Minibinder design against a Sulfurimonas cytochrome P460 family protein

Target sequence: MNSKLLLISLLFTLLYSKHEDGASAEKFVFPKWKSMNLLNKELLNSIDHNSFVDIYVNDIAKSAYINKNNKLPEGSIILKPLYPERKRENLARLVIMMKMKDGYDSENENWWYGVYDKTGTNGWFEGKIDSCINCHEHMWSTDYLFSESVINKINTQ

Starting minibinder, 84 residues: MPRKARIIVEAPEDYDMGEVERAAVEALRKKYPELTEFDVLVMPDGKHPGRYDVYLLDPLKYLPKAEQYRDGEVIDVVRLPRRR

The predicted pose of the binder on its target:
Amino acid sequence: MNSKLLLISLLFTLLYSKHEDGASAEKFVFPKWKSMNLLNKELLNSIDHNSFVDIYVNDIAKSAYINKNNKLPEGSIILKPLYPERKRENLARLVIMMKMKDGYDSENENWWYGVYDKTGTNGWFEGKIDSCINCHEHMWSTDYLFSESVINKINTQ
Amino acid sequence: MPRKARIIVEAPEDYDMGEVERAAVEALRKKYPELTEFDVLVMPDGKHPGRYDVYLLDPLKYLPKAEQYRDGEVIDVVRLPRRR
């Protein structure tokens, strides 16, 4: 066996072992979303999510979201609990957007997406989710966010 | 990540995602009668307009014990009729 080929194979094995199959090298810690800023008084009907939603934003995101800015700061979190009816009962799931650092996904405004169960402990989908991106990219003028529509709905209450 | 199964729904452009969801649930209930709309997640296929991936979430929680499938396995294809 060629000694150079053995060294390359060993290095690849060590790198691969560092990223364990079937287990995350790092766990995402789901935010304590109920302590974040709730923007709406009454649930909003979200046709695209086929549910009624609240809009929670963290302190980092709050001013930029409300003002419908075209770019939210790194660390911004937008989180929506999804309810089957216009009442805050029988929470179905949690969907989340997080603004990552520059370079994470520069083509799509560096958003990380998550779809989680009602506890926030099990993520069905995480990261650069094409279906989320393809819908949200239509809101390019407001940083891939539906903030204009949401704030308008909230203001007409 | 929890295991998921999916169906492919092809719908004319005048269907919304809620209608796609209900059609997918109806199809799934023929085989898995205890399923509801909250057991699924609809994801449009951005590369193929009118095509949707509908994921059955956490299938071992709701399905008969005898059914086994791989994560992301396509278990059905549903084509919705044109509206007129």
């Amino acid at each position: 066996m060629n000694s150079k080929l053995l060294l390359i194979s060993l290095l690849f094995t060590l790198l691969y072992s560092k990223h364990e199959d079937g287990a995350s090298a790092e766990k995402f810690v789901f935010p304590k979303w109920k302590s974040m800023n709730l923007l709406n008084k009454e649930l909003l009907n979200s046709i695209d999510h086929n549910s009624f939603v609240d809009i929670y934003v963290n302190d980092i995101a709050k001013s930029a979201y409300i003002n419908k800015n075209n770019k939210l700061p790194e660390g911004s979190i937008i989180l929506k609990p999804l309810y089957p009816e216009r009442k805050r009962e029988n929470l179905a799931r949690l969907v989340i957007m997080m603004k990552m650092k520059d370079g994470y996904d520069s083509e799509n405004e560096n958003w990380w997406y998550g779809v989680y169960d009602k506890t926030g402990t099990n993520g069905w989908f995480e990261g650069k989710i094409d279906s989320c991106i393809n819908c949200h990219e239509h809101m390019w003028s407001t940083d891939y966010l539906f903030s204009e529509s949401v704030i308008n709905k909230i203001n007409t209450q | 990540m929890p295991r998921k199964a999916r169906i492919i729904v092809e719908a004319p452009e005048d269907y919304d995602m809620g209608e796609v969801e209900r059609a997918a649930v109806e199809a799934l209930r023929k085989k898995y009668p205890e399923l509801t709309e909250f057991d699924v997640l609809v994801m449009p296929d951005g590369k193929h307009p009118g095509r949707y991936d509908v994921y059955l979430l956490d299938p071992l929680k709701y399905l008969p014990k005898a059914e086994q499938y791989r994560d992301g396995e396509v278990i059905d294809v549903v084509r919705l009729p044109r509206r007129r």

The site on the target, a cytochrome P460 family protein from Sulfurimonas, included the strand residues Asn50, Ala92, Arg93, Val115, Trp124 and Phe125. Helices contributed Ile47, Asp48, Ser131 and Asn134, and loops contributed Asn122, Gly123 and Ile129.

In the starting design, binder Met1, Pro2, Lys4 and Leu57 lay against target Trp124, while binder Met1, Lys4, Leu41, Met43 and Tyr55 gathered around target Phe125. Binder Phe38 touched target Pro84 and Ala92. Hydrogen bonds joined the binder's Val40 backbone to target Arg93, and binder Glu21 to target Asn50.

Every structure and every gain, loss or lack of effect described here was computed, not measured. Each trial changed the binder and was compared with the reference, the best design up to that point.

Trial 1. The change p.Leu57Gly decreased predicted affinity. Leu57, on the binder's third strand, had rested against target Trp124, and the variant could not be placed on the target with confidence. Glycine has no side chain to cover an indole ring and is a poor strand former, so either lost packing or a looser strand may have been responsible.

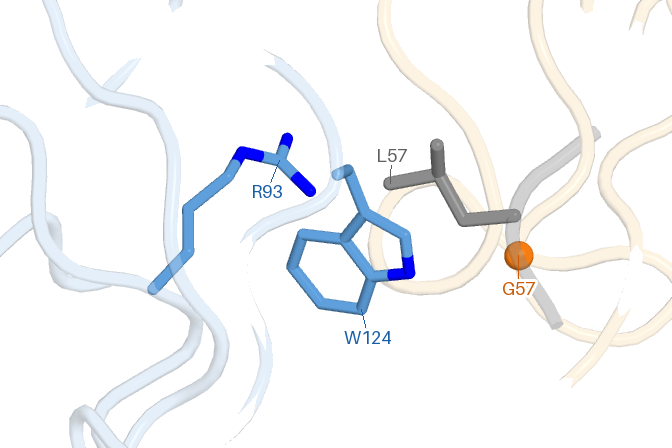
The p.Leu57Gly variant laid onto the earlier pose, with the old side chain in gray, the new residue in orange and target Arg93 and Trp124 in blue. Throughout, dashed lines are the polar contacts of just the one model drawn; the description keeps to bonds found in a majority of the models.

Trial 2. Together, p.Gly18Gln, p.Met43Phe and p.Tyr55Arg made the design less likely to bind, by the model. Binder Met43 and Tyr55 had both touched target Phe125, whereas Gly18, in the first helix, had no stable contact. No reliable binding arrangement emerged. Replacing an aromatic ring with a charge beside target Phe125 was a plausible cause, but the changes were not separated.

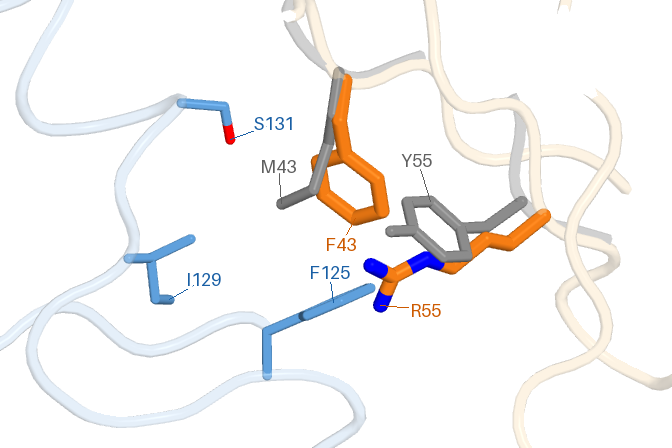
The changes p.Met43Phe and p.Tyr55Arg laid onto the earlier pose, near target Phe125, Ile129 and Ser131.

Trial 3. With p.Leu57Met, predicted affinity stayed about level, and the starting design remained the reference. Methionine lay against target Trp124 as leucine had, and binder Leu41 picked up target Val115. Set beside the glycine result, this suggested that position 57 needed some hydrophobic bulk but could accept more than one shape.

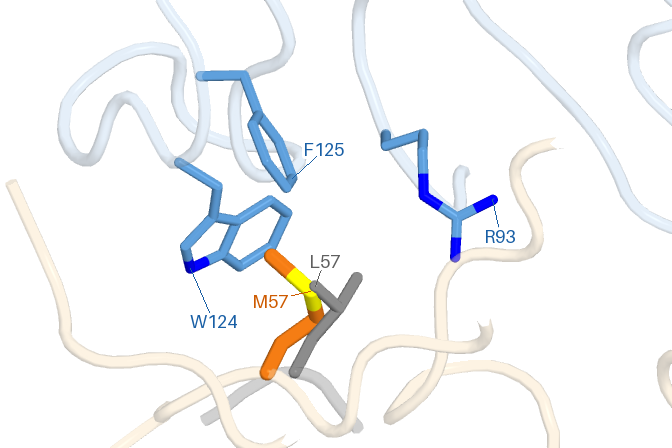
The change p.Leu57Met beside target Arg93, Trp124 and Phe125.

Trial 4. The pair p.Phe38Tyr and p.Met43Phe left predicted affinity essentially unchanged and was not kept. In a binder loop, Tyr38 retained target Pro84, lost Ala92 and formed a backbone hydrogen bond to Arg93, which binder Leu41 now also touched. On the second strand, Phe43 preserved methionine's contacts with target Phe125 and Ser131, so a ring appeared to be tolerated there.

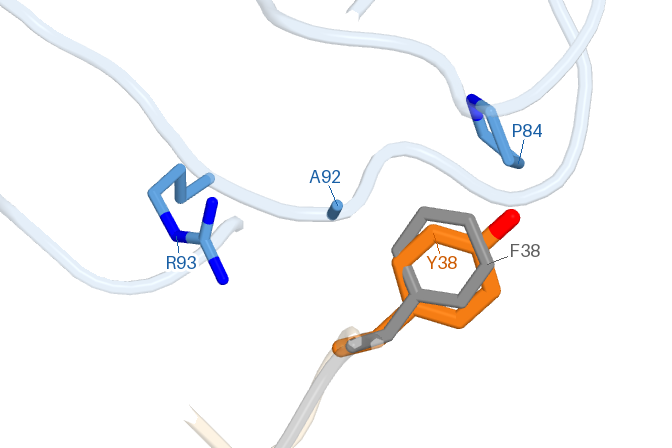
The change p.Phe38Tyr with target Pro84, Ala92 and Arg93.

Trial 5. After p.Val40Ile, the design was about as likely to bind as the reference, by the model, and valine was retained. Both residues hydrogen-bonded to target Arg93 through the backbone of the binder's second strand. An extra side-chain carbon would be expected to matter little to such a bond.

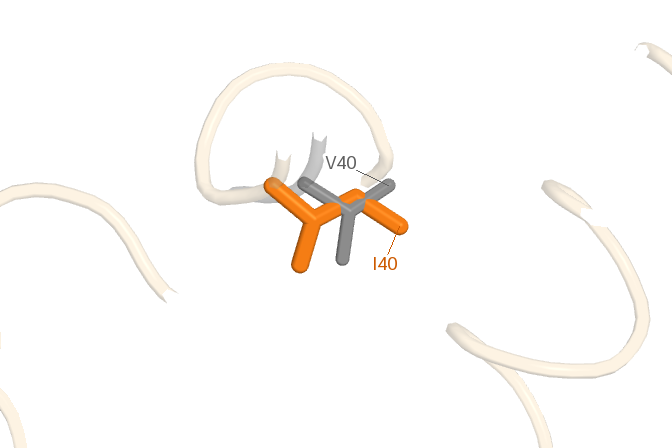
The change p.Val40Ile, with no target residue near enough to be drawn.

Trial 6. Combining p.Lys4Tyr with p.Phe38Glu had a neutral effect on predicted affinity, and the reference stood. Lys4, on the binder's first strand, had touched target Trp124 and Phe125 and hydrogen-bonded to the Trp124 backbone; tyrosine kept only Phe125. Binder Glu38 left target Pro84 and Ala92 and merely grazed Arg93. The binder also shifted, gaining among other contacts a salt bridge from its Arg3 to target Glu126, while its Met43 left target Phe125. Gains and losses may have cancelled.

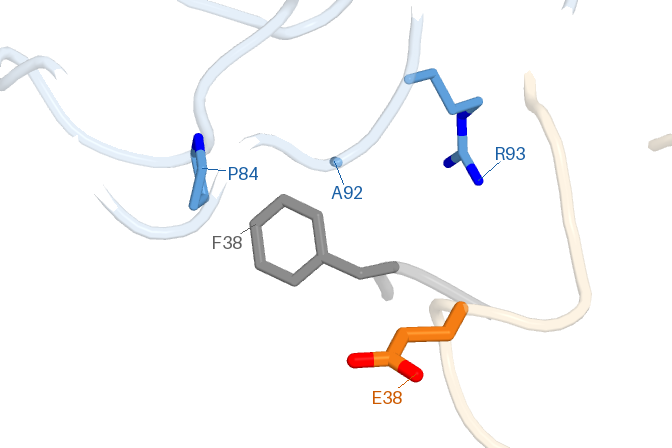
The change p.Phe38Glu with target Pro84, Ala92 and Arg93.

Trial 7. Predicted affinity decreased with p.Tyr55Gln. Tyr55, on the binder's third strand, had leaned on target Phe125, and the model found no dependable placement for the variant. A flexible polar amide probably could not replace the broad ring surface that tyrosine offered, a reading consistent with the arginine substitution in trial 2.

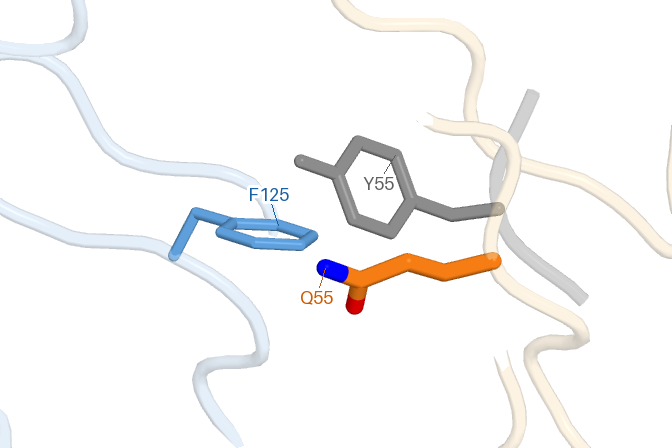
The change p.Tyr55Gln next to target Phe125.

Trial 8. The changes p.Phe38Gln and p.Leu41Gln increased predicted affinity and gave a new reference. Binder Gln38 kept target Ala92, lost Pro84 and added a backbone hydrogen bond to Arg93. On the second strand, Gln41 traded leucine's contact with target Phe125 for a hydrogen bond to Arg93. An amide oxygen is a good acceptor for arginine, which may have helped, although neither change was tested alone.

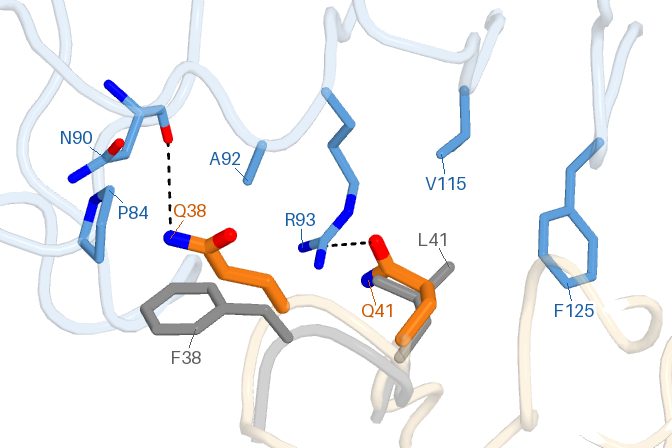
The changes p.Phe38Gln and p.Leu41Gln among target Pro84, Asn90, Ala92, Arg93, Val115 and Phe125.

Trial 9. With p.Gln38Thr, the design became more likely to bind, by the model, and replaced the reference. Threonine kept the contact with target Ala92 and the backbone bond to Arg93 while regaining Pro84, and binder Leu57 reached target Arg93. The short, branched side chain may have fitted this small nonpolar patch better than glutamine did.

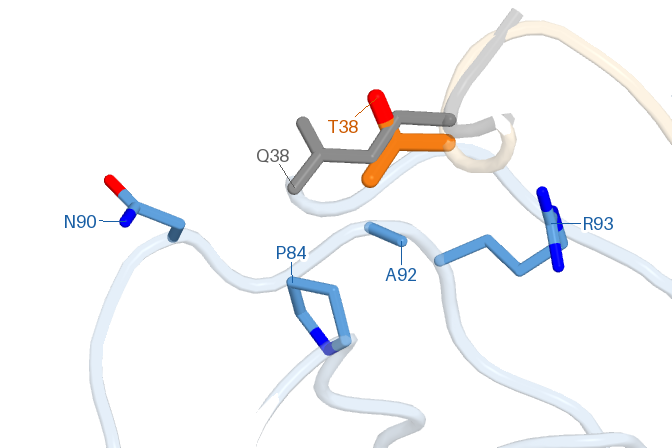
The change p.Gln38Thr with target Pro84, Asn90, Ala92 and Arg93.

Trial 10. Introducing p.Thr38Phe, p.Lys65Glu and p.Tyr69Leu increased predicted affinity, and all three were carried forward. The restored Phe38 lost threonine's contacts, and positions 65, in the second helix, and 69, in a loop, had no consistent target contact before or after. Elsewhere, binder Asp39 formed a salt bridge with target Arg93, and binder Gln41 settled against target Val115 and Phe125. The benefit therefore seemed indirect and could not be assigned to one change.

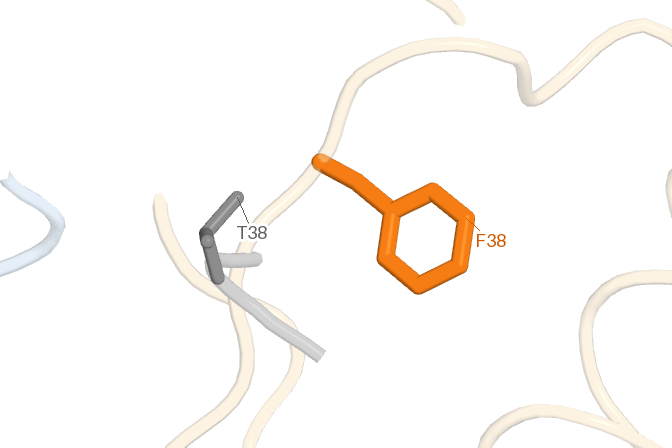
The change p.Thr38Phe, with the old binder laid onto the new pose and no target residue near enough to be drawn.

Trial 11. On its own, p.Lys4Tyr caused a large decrease in predicted affinity. Lysine had spanned target Trp124 and Phe125 and bonded to the Trp124 backbone, and with tyrosine the binder's position became uncertain. A rigid ring may have fitted poorly here. Its tolerance in trial 6 had come with a different surrounding sequence and a shifted pose.

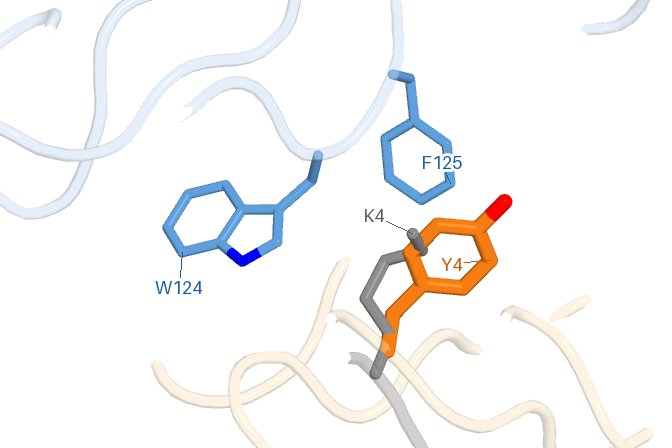
The change p.Lys4Tyr beside target Trp124 and Phe125.

Trial 12. The design carrying p.Lys4Met and p.Ala27Gln was more likely to bind, by the model, and became the reference. Met4 lay against target Trp124 and Phe125 without lysine's hydrogen bond. Binder Arg3 gained a hydrogen bond to the target Gly123 backbone, while binder Pro2 left target Asn122 and Trp124. Flexible, uncharged methionine plausibly suited the aromatic rings, but Gln27, in the first helix, could have contributed despite having no lasting target contact.

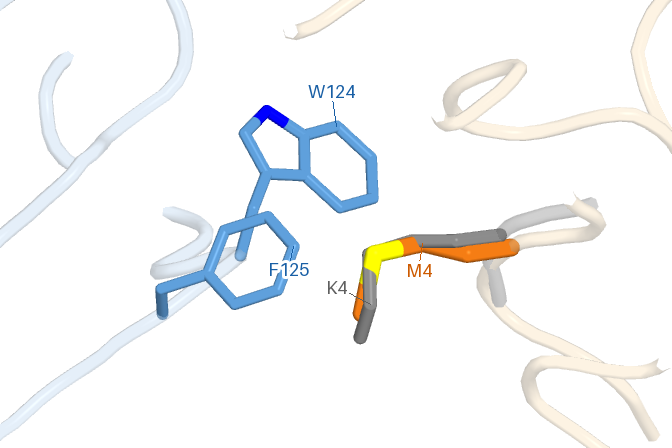
The change p.Lys4Met beside target Trp124 and Phe125.

Trial 13. Predicted affinity decreased sharply with p.Met4Tyr. Tyrosine still touched target Trp124 and Phe125, but binder Asp39 lost its salt bridge to target Arg93, and binder Met17 lost its contact with target Asp48. New contacts from binder Arg3 and Phe38 evidently did not compensate. The bulkier ring may have altered how the binder sat, at a cost to other parts of the interface.

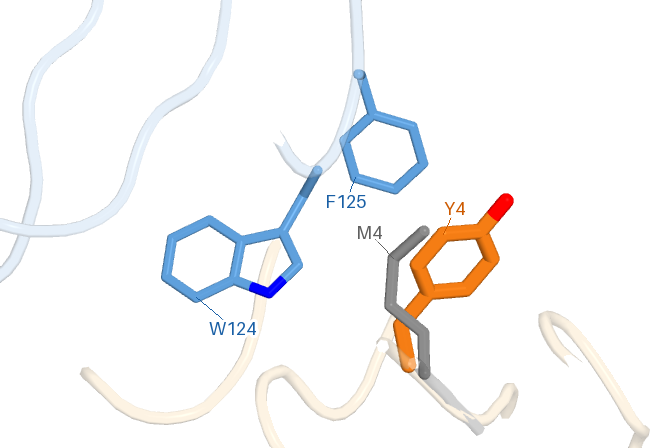
The change p.Met4Tyr with target Trp124 and Phe125.

Trial 14. Pairing p.Met4Tyr with p.Gln68Glu made the design far less likely to bind, by the model. Tyr4 reached target Phe125 but not Trp124, and neither residue at position 68, in the second helix, engaged the target steadily. Binder Phe38 gained contacts, while those of Asp39 and Met17 were lost as in trial 13. That resemblance pointed to tyrosine as the main cause.

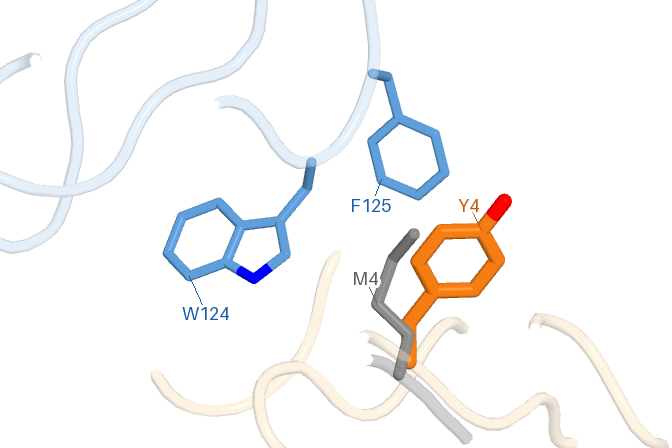
The change p.Met4Tyr near target Trp124 and Phe125.

Trial 15. A large decrease in predicted affinity followed p.Met4Tyr with p.Ala5Leu. Tyr4 touched target Trp124 and Phe125, while its strand neighbour at position 5 made no regular contact as alanine or leucine. Binder Phe38 again gained contacts, but the Asp39 salt bridge disappeared and Gln41 left target Val115. Enlarging the neighbour did not offset the tyrosine.

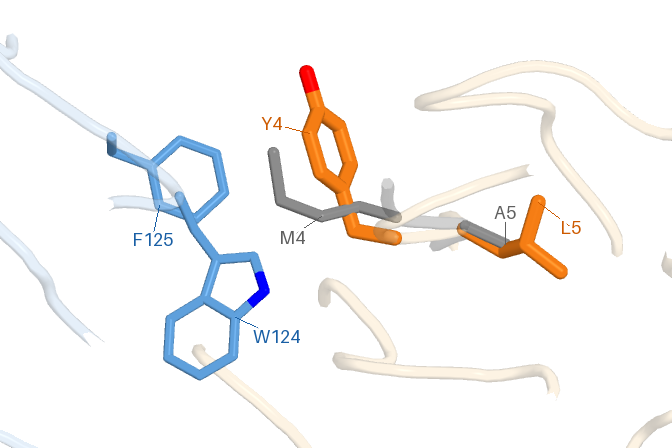
The changes p.Met4Tyr and p.Ala5Leu with target Trp124 and Phe125.

Trial 16. The changes p.Asp39Asn and p.His48Ser decreased predicted affinity. On the binder's second strand, Asn39 hydrogen-bonded to target Arg93 and the Ala92 backbone, but a neutral amide could not preserve the salt bridge. Binder Gln41 also left target Phe125, although binder Arg3, Glu21 and Pro44 gained contacts. Binder loop position 48 had no persistent contact in either form, so the lost charge was the likelier cause, though it was not isolated.

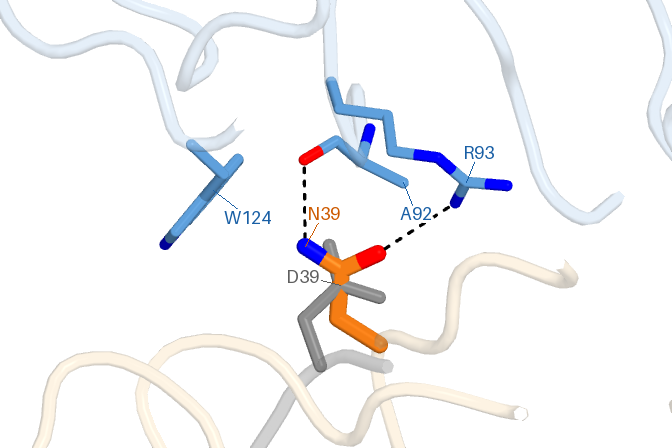
The change p.Asp39Asn with target Ala92, Arg93 and Trp124.

Trial 17. The change p.Glu67Ala made no appreciable difference to predicted affinity and was not adopted. Neither residue at this position in the binder's second helix held a contact with the target, so the side chain probably contributed little to the interface.

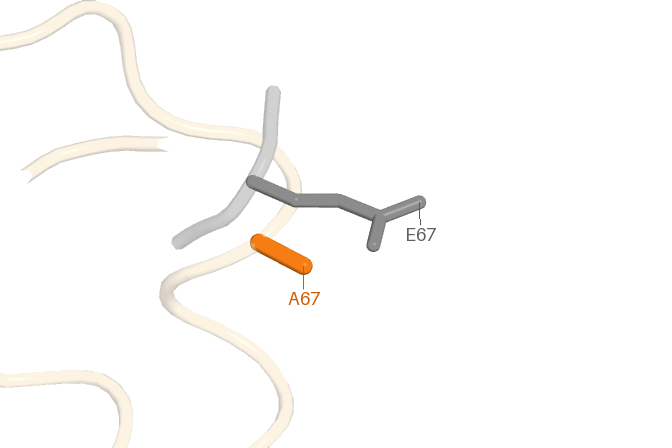
The change p.Glu67Ala, with no target residue near enough to be drawn.

Trial 18. With p.Glu21Leu and p.Asp39Glu, the design was much less likely to bind, by the model. Glu21, in the binder's first helix, had hydrogen-bonded to target Asn50, and binder Asp39 had paired with target Arg93. The variant yielded no trustworthy complex. Leucine's side chain cannot hydrogen-bond, and glutamate carries its charge farther out than aspartate, so either change or both could have been responsible.

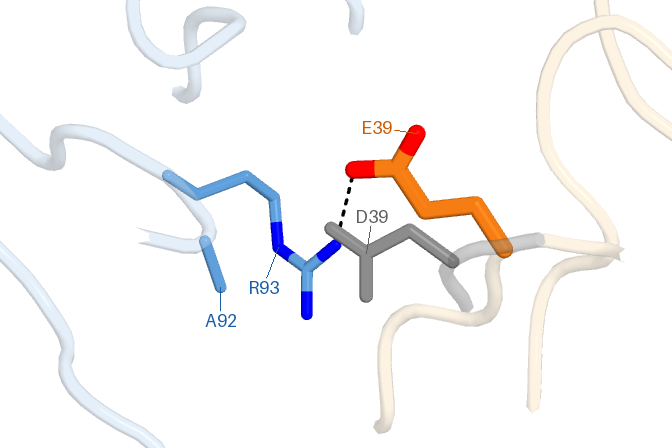
The change p.Asp39Glu with target Ala92 and Arg93.

The best design overall came from trial 12 and was far more likely to bind than the starting design, by the model. It carried p.Lys4Met, p.Ala27Gln, p.Leu41Gln, p.Lys65Glu and p.Tyr69Leu, with position 38 back at phenylalanine, and its interface was predicted with confidence.

Final sequence: MPRMARIIVEAPEDYDMGEVERAAVEQLRKKYPELTEFDVQVMPDGKHPGRYDVYLLDPLKYLPEAEQLRDGEVIDVVRLPRRR

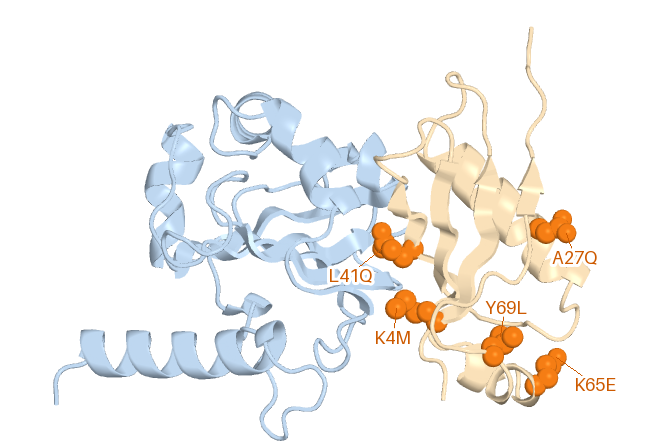
The whole final complex, with the target in pale blue, the binder in pale orange and side chains that differ from the start as orange spheres.

For this target, the predictions favored hydrophobic cover over Trp124 and Phe125. On the binder, that meant a flexible chain such as methionine at position 4, methionine or possibly phenylalanine at 43, an aromatic tyrosine at 55, and leucine or methionine at 57. Around target Arg93 they favored polar partners: a short acidic side chain at binder position 39, a glutamine amide at 41, and the backbone at 40, where valine and isoleucine served about equally. The best design also set binder Met17 against target Asp48 and binder Asp58 against target Trp124, with hydrogen bonds from binder Arg3, Glu21 and the Pro44 backbone to target Gly123, Asn50 and Ser131, respectively.

The predictions disfavored tyrosine at binder position 4 in this pose, glycine at 57 and glutamine at 55. Arg55, Asn39, Glu39 and Leu21 in the binder also warranted caution, though each was tried only in combination. Binder position 38 accepted varied side chains, and extra contacts there did not rescue designs that had lost the Asp39 salt bridge. Overall, the predictions favored keeping both the aromatic cover and the charge pairing with target Arg93.